Researcher: A loop tyrosine stands out at this site, with a nanobody's CDR3 gathered around it. The target is a HEPN domain-containing protein from Betaproteobacteria.

Target sequence: MKSALDLARRYLELADRDIVAFSKMKDDPDFHATTTCFHAQQGIEKCLKAVLVLHGIAFRKTHDLDELVDLLIARQIPHPFESTTLSVMNPYAVLLRYEDIEFAGVTPAEADKIVALVRRWAGEVVK

Starting nanobody: QVQLAESGGGLVQPGGSLRLSCSASGGWDSIWIMGWYRQAPGKQRELVASIYMRGSGLTNYADSVKGRFTISRDNVEKRVYLEMNNLKPEDTAVYYCNALSKDDQYWGQGTQVTVSS

Modeller: Every structure and binding effect here is computed, and none is measured. Numbering runs sequentially along each chain, without an antibody scheme. Residues are the binder's unless called the target's, and each round is compared with the parent sequence, the best design so far.

Researcher: In CDR3, D104 hydrogen-bonds to that tyrosine, target Y98. What does D104N do?

Modeller: Affinity is expected to hold steady, so the parent sequence stays. The neutral amide only grazes target Y98, suggesting that the bond matters little.

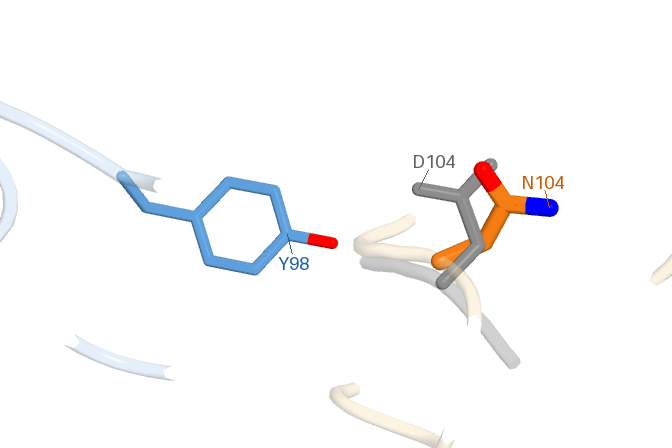
D104N beside target Y98, with the old side chain gray, the new one orange and the target blue. These views use one predicted model apiece and draw its polar contacts as dashes; a bond that most other predictions lack is treated as absent in the text.

Researcher: What about W28I, Y52N and M53I? Only Y52, in CDR2, has steady contacts, lying against target V88 and P91 and bonding to the valine's backbone.

Modeller: These swaps are expected to reduce affinity greatly, and no reliable pose emerges. Losing the aromatic ring may uncover a hydrophobic patch, but no swap is isolated.

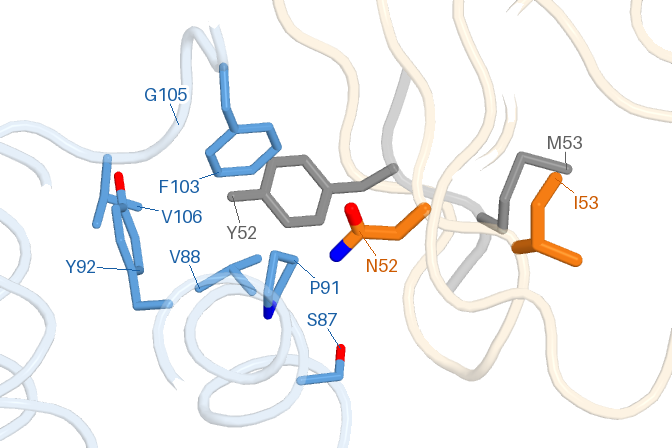
Y52N and M53I near target V88, P91 and F103.

Researcher: L58 in CDR2 just brushes target V106. How does L58W fare?

Modeller: A large reduction in affinity is expected. The tryptophan meets target V88 and G105, but R54 loses its salt bridge to target D66, and hydrogen bonds to target V88 and E102 disappear. The bulky ring probably shifts the binder.

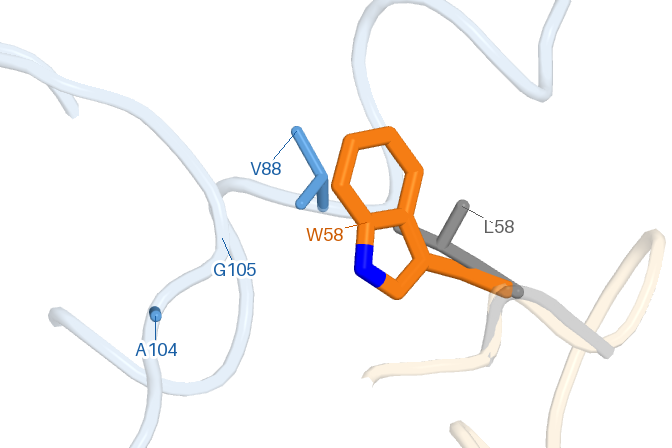
L58W near target V88, A104 and G105, with the old binder laid onto the new pose.

Researcher: Next come G55D, L100S and D103L. CDR3's L100 nestles among target P91, V94, L95 and Y98, while G55 skims target T84 and D103 skims target Y98.

Modeller: The set is expected to reduce affinity sharply, leaving no dependable pose. A small polar serine plausibly cannot fill the leucine's hydrophobic seat, though the other swaps may contribute.

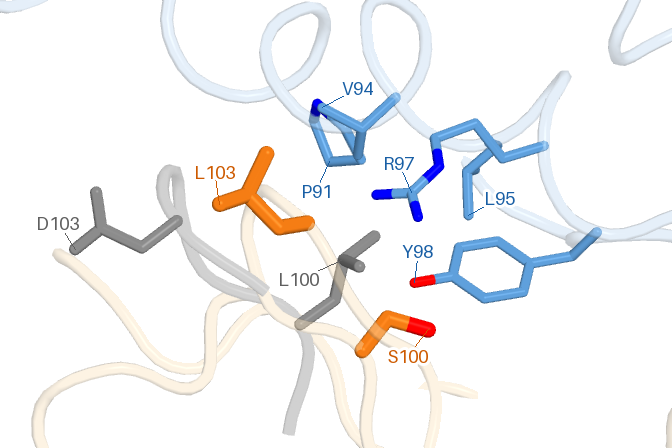
L100S and D103L with target P91, V94, L95 and Y98.

Researcher: And W32T, S50W and Q105L? CDR1's W32 covers target D64, N90, P91 and V94, CDR2's S50 grazes target A104, and CDR3's Q105 leans on target Y98.

Modeller: Expected affinity falls steeply, and the binder cannot be placed with confidence. Removing the broad W32 ring is one possible cause, and crowding at position 50 another.

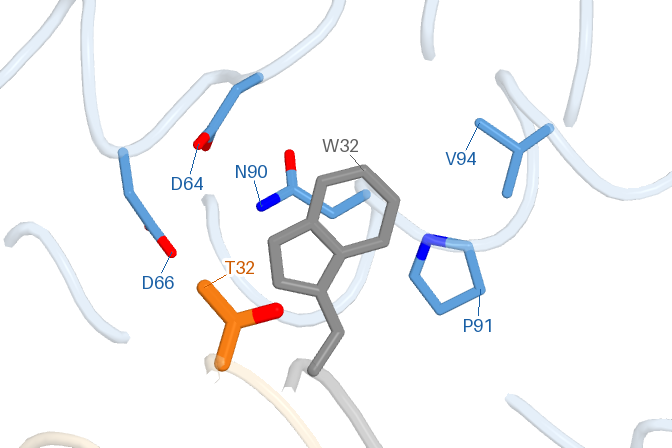
W32T among target D64, N90, P91 and V94.

Researcher: Still on the starting sequence, take S30R, D104G and Q105N. S30 in CDR1 has no steady partner, and the other two touch target Y98.

Modeller: This round is expected to enhance affinity and becomes the parent sequence. N105 still rests on target Y98, G104 hardly reaches it, and R30 sits near the like-charged target R60. These contacts don't explain the gain.

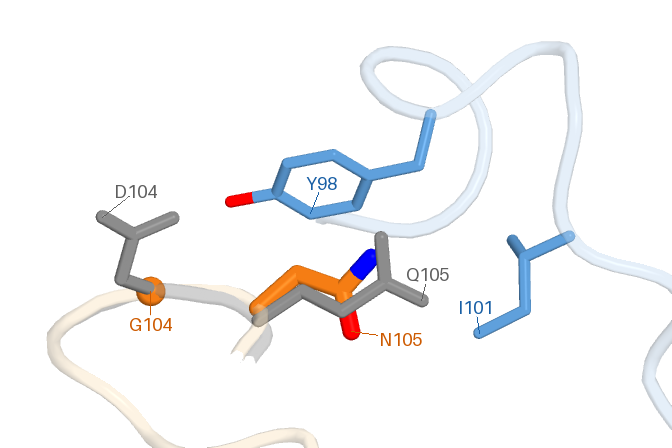
Q105N and D104G beside target Y98 and I101.

Researcher: Y52 now contacts target V88, P91 and G105, keeping its bond to the valine's backbone. What of Y52I alone?

Modeller: It is expected to reduce affinity, so it is set aside. Isoleucine touches target V88 and F103 but has no hydroxyl for that bond, and L47 loses its bond to target E102. New hydrogen bonds to target D100 apparently don't compensate.

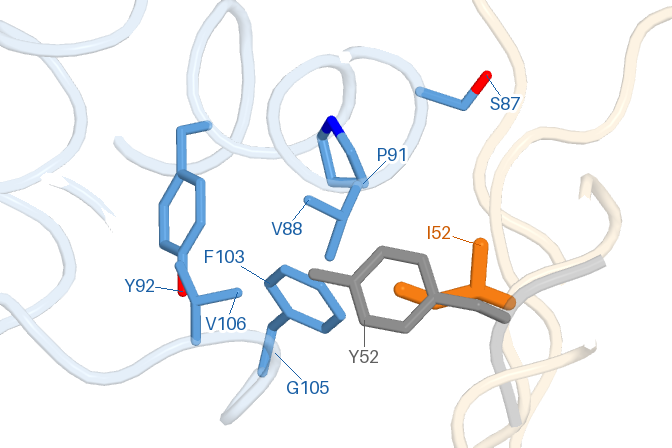
Y52I with target V88, P91, F103 and G105.

Researcher: Suppose Y52I comes with G57S, S101T and K102E. G57 and S101 lack steady contacts, while CDR3's K102 forms salt bridges with target D64 and E67.

Modeller: Together they are expected to enhance affinity, and all four carry forward. The binder's E102 pairs with target R60 and hydrogen-bonds to target T62, the backbone of target H63 and, through its own backbone, target R97. I52 again meets target V88 and F103, T101 grazes target V94, and S57 stays free. The charge reversal seems the likeliest contributor, though this round doesn't isolate it.

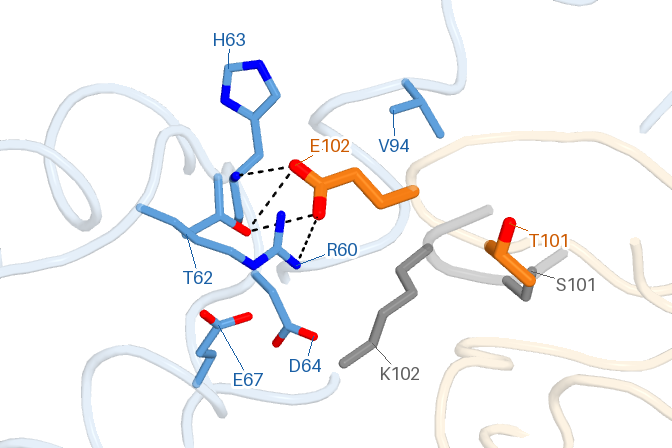
K102E and S101T near target R60, T62, H63, D64 and E67.

Researcher: D29 in CDR1 makes no lasting contact. Does D29S matter?

Modeller: No real change in affinity is expected, and D29 stays. Serine finds no partner either, which may be why, although I33 now touches target P91.

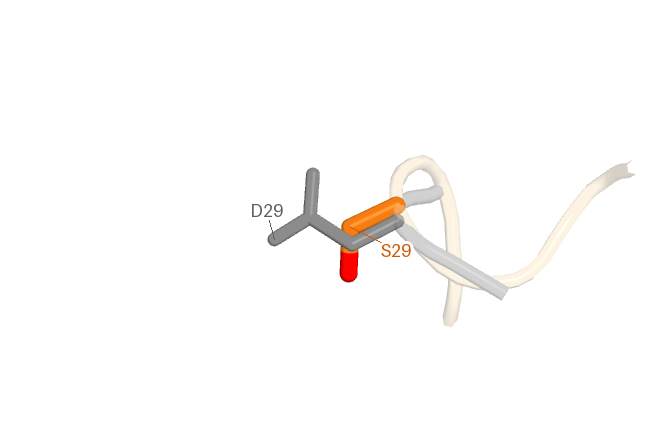
D29S, with no target residue close enough to draw.

Researcher: Consider L58I, L100F, E102D and G104V. L58 touches target G105, L100 sits among target P91, V94, Y98 and I101, E102 holds its polar network, and G104 skims target Y98.

Modeller: They are expected to reduce affinity severely, with no trustworthy pose. Aspartate may be too short for the network, or phenylalanine too large for the leucine's place.

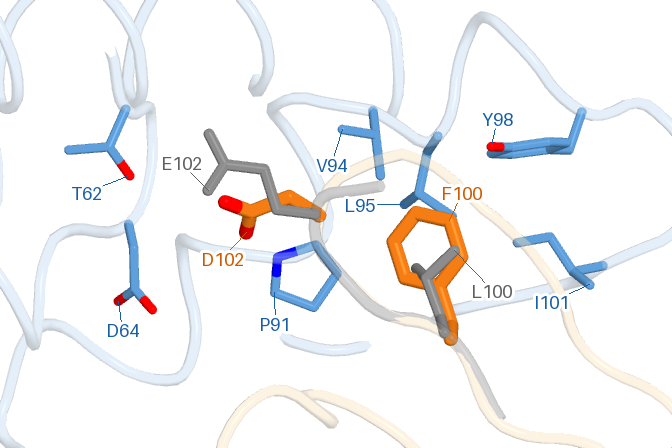
E102D and L100F laid onto the earlier pose, near target T62, P91, V94 and Y98.

Researcher: What if L100F comes with L58G and N98Y instead? The leucines start as before, and CDR3's N98 only brushes target I101.

Modeller: Again a large loss of affinity is expected, and the pose is unresolved. Both rounds share L100F, which casts suspicion on its rigid ring, but both also replace L58.

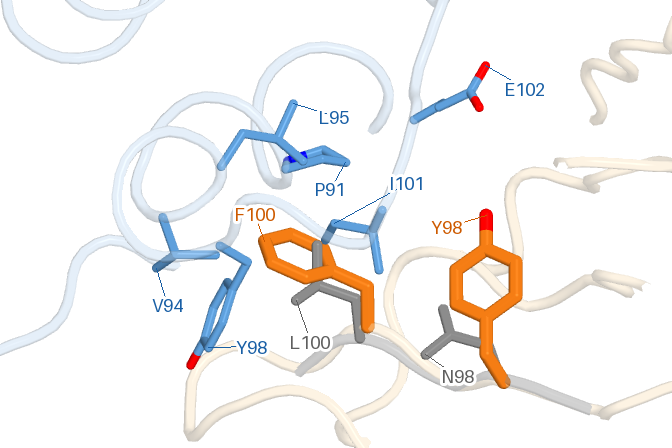
L100F and N98Y laid onto the earlier pose, near target P91, Y98 and I101.

Researcher: The binder's E102 engages target R60, T62, H63 and R97. What happens with E102K alone?

Modeller: That swap is expected to reduce affinity greatly. Lysine bridges to target E67, but the glutamate's network vanishes, along with W32's hydrogen bond to target D64. This isolates position 102: glutamate probably fits because it reaches the arginine with an opposite charge and accepts hydrogen bonds, which lysine's side chain cannot do.

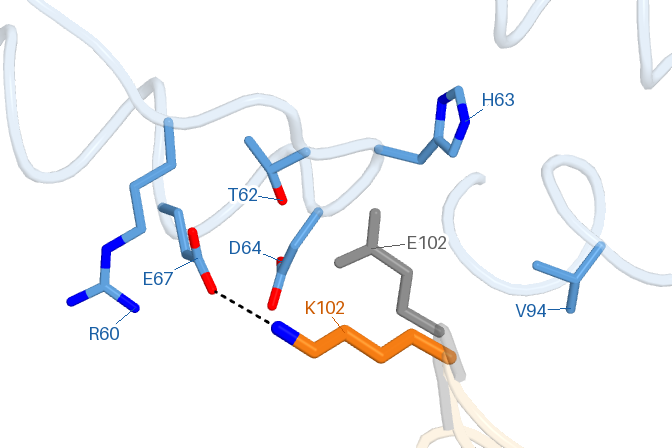
E102K among target R60, T62, H63 and E67.

Researcher: How about W32L, I52W and D103F? W32 bonds to target D64 and covers target N90, P91 and V94, I52 touches target V88 and F103, and D103 grazes target Y98.

Modeller: Affinity is expected to drop far below that of the parent sequence. Without a credible pose, I can only suggest a gap at position 32 or crowding at 52.

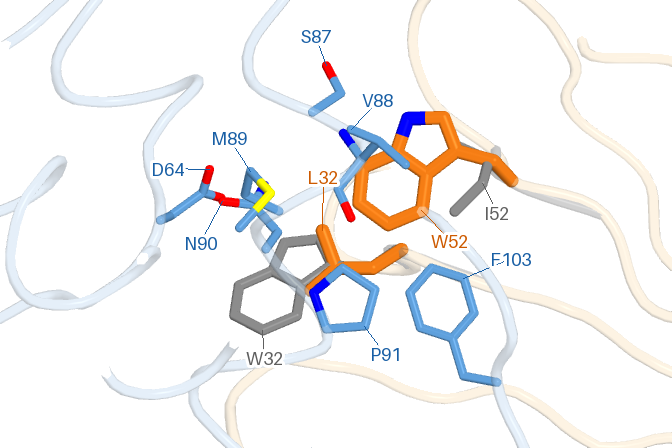
W32L and I52W laid onto the earlier pose, near target D64, V88, P91 and F103.

Researcher: G104 lies at the edge of target Y98. What does G104S bring?

Modeller: It is expected to leave affinity about the same, so glycine stays. Serine is just as peripheral, which may explain the tolerance. A new salt bridge from framework R45 to target D100 brings no evident benefit.

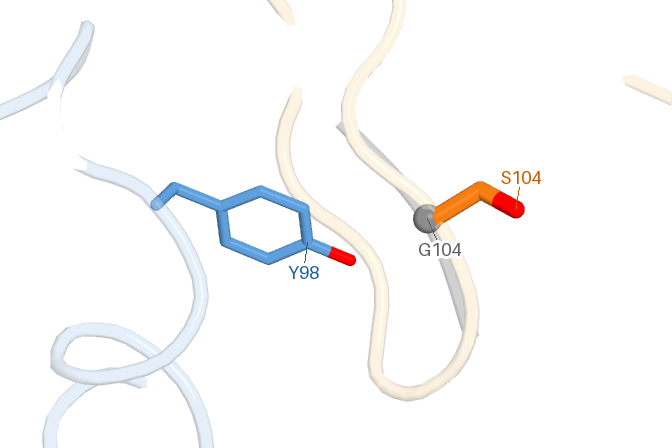
G104S beside target Y98.

Researcher: And W32L with G104A and N105R? W32 and G104 start as before, while N105 lies against target Y98 and bonds to target D100.

Modeller: This combination is expected to reduce affinity strongly. R105 contacts target Y98 and I101 and bridges to target D100, and A104 remains marginal. L32, however, scarcely reaches target N90, P91 and V94, so losing the indole's breadth and hydrogen bond is the likely, though unisolated, cost.

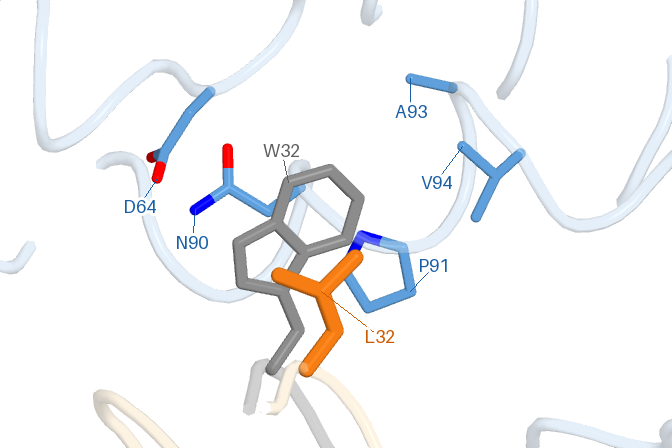
W32L near target D64, N90, P91 and V94.

Researcher: W28 in CDR1 has no stable partner on the target. What follows from W28T?

Modeller: The swap is expected to enhance affinity and joins the parent sequence. Threonine has no partner either, but D29 now forms a salt bridge with target R60, and R30 one with target D64. Meanwhile I52 leaves target F103, and W107 leaves target D100. Removing the bulky ring may let CDR1 settle with its charges better matched.

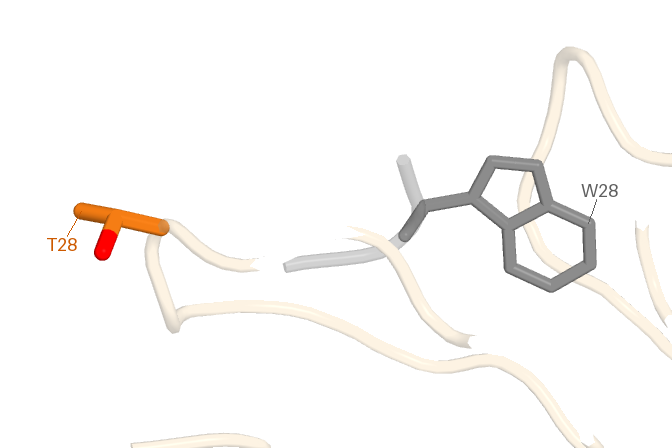
W28T, with the old binder laid onto the new pose and no target residue close enough to draw.

Researcher: What about R30S, E102K and N105Q? R30 bridges to target D64 and D70, E102 engages target R60, T62 and H63, and N105 touches target Y98 and I101 while bonding to target D100.

Modeller: Restoring these starting residues is expected to reduce affinity greatly. Q105 keeps the same contacts, but S30 has none that last, and K102 faces the positive target R60, which also loses its bridge to D29. Broken charge pairing is the probable cause, consistent with E102K alone.

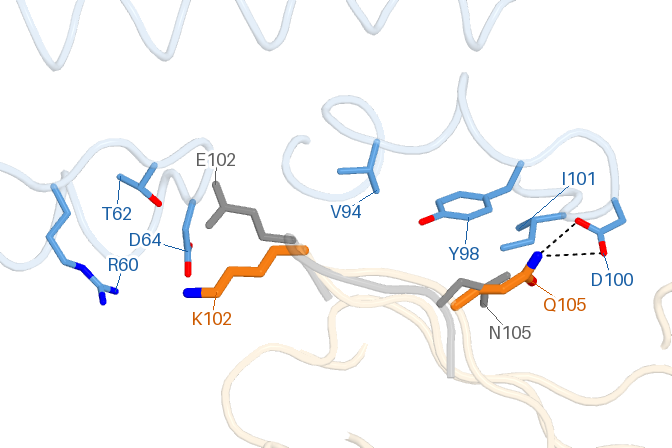
E102K and N105Q near target R60, T62, Y98 and D100.

Researcher: With N105 still against target Y98 and I101 and bonded to target D100, how does N105V fare?

Modeller: Expected affinity is essentially unchanged, and asparagine stays. Valine gives up the hydrogen bond but still rests on target Y98 and I101, which seems to be enough here.

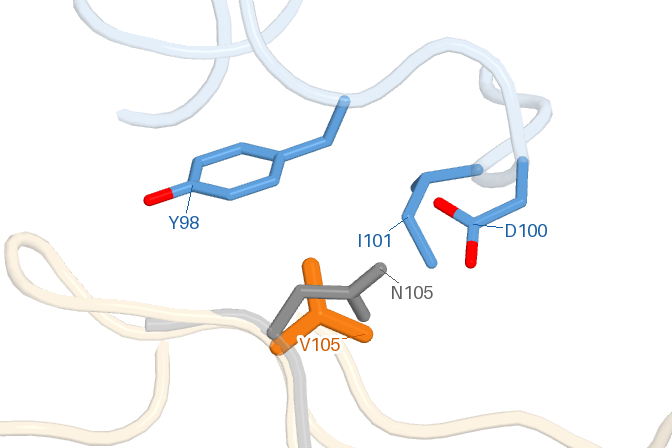
N105V with target Y98, D100 and I101.

Researcher: Which design comes out best overall?

Modeller: The one carrying W28T, S30R, Y52I, G57S, S101T, K102E, D104G and Q105N. Together these are expected to enhance affinity greatly over the start, and the predicted interface is confident.

Final nanobody: QVQLAESGGGLVQPGGSLRLSCSASGGTDRIWIMGWYRQAPGKQRELVASIIMRGSSLTNYADSVKGRFTISRDNVEKRVYLEMNNLKPEDTAVYYCNALTEDGNYWGQGTQVTVSS

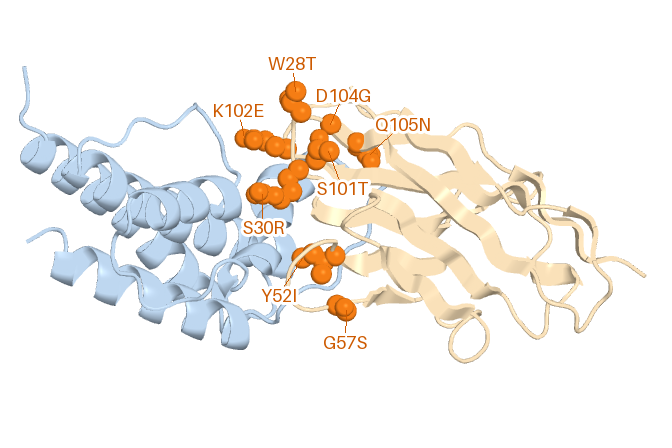
The final complex, with the target pale blue, the binder pale orange and side chains that differ from the start as orange spheres.

Researcher: So what does this target want from a binder?

Modeller: Most clearly, the predictions favor glutamate at 102, facing target R60, T62 and H63. They also favor tryptophan at 32 and leucine at 100 over target P91 and V94, though that evidence comes from combined swaps. In CDR1 they prefer threonine to tryptophan at 28, with D29 and R30 meeting opposite charges. Position 52 supplies a hydrophobic surface against target V88, although isoleucine comes out ahead only alongside other swaps. R54 pairs with target D66, and framework Y37, L47 and N60 line the target loop from I101 to A104, all untested by swaps. Positions 104 and 105 tolerate several modest side chains. The predictions argue against lysine at 102 and tryptophan at 58 and, less certainly, against shrinking W32 or putting serine or phenylalanine at 100.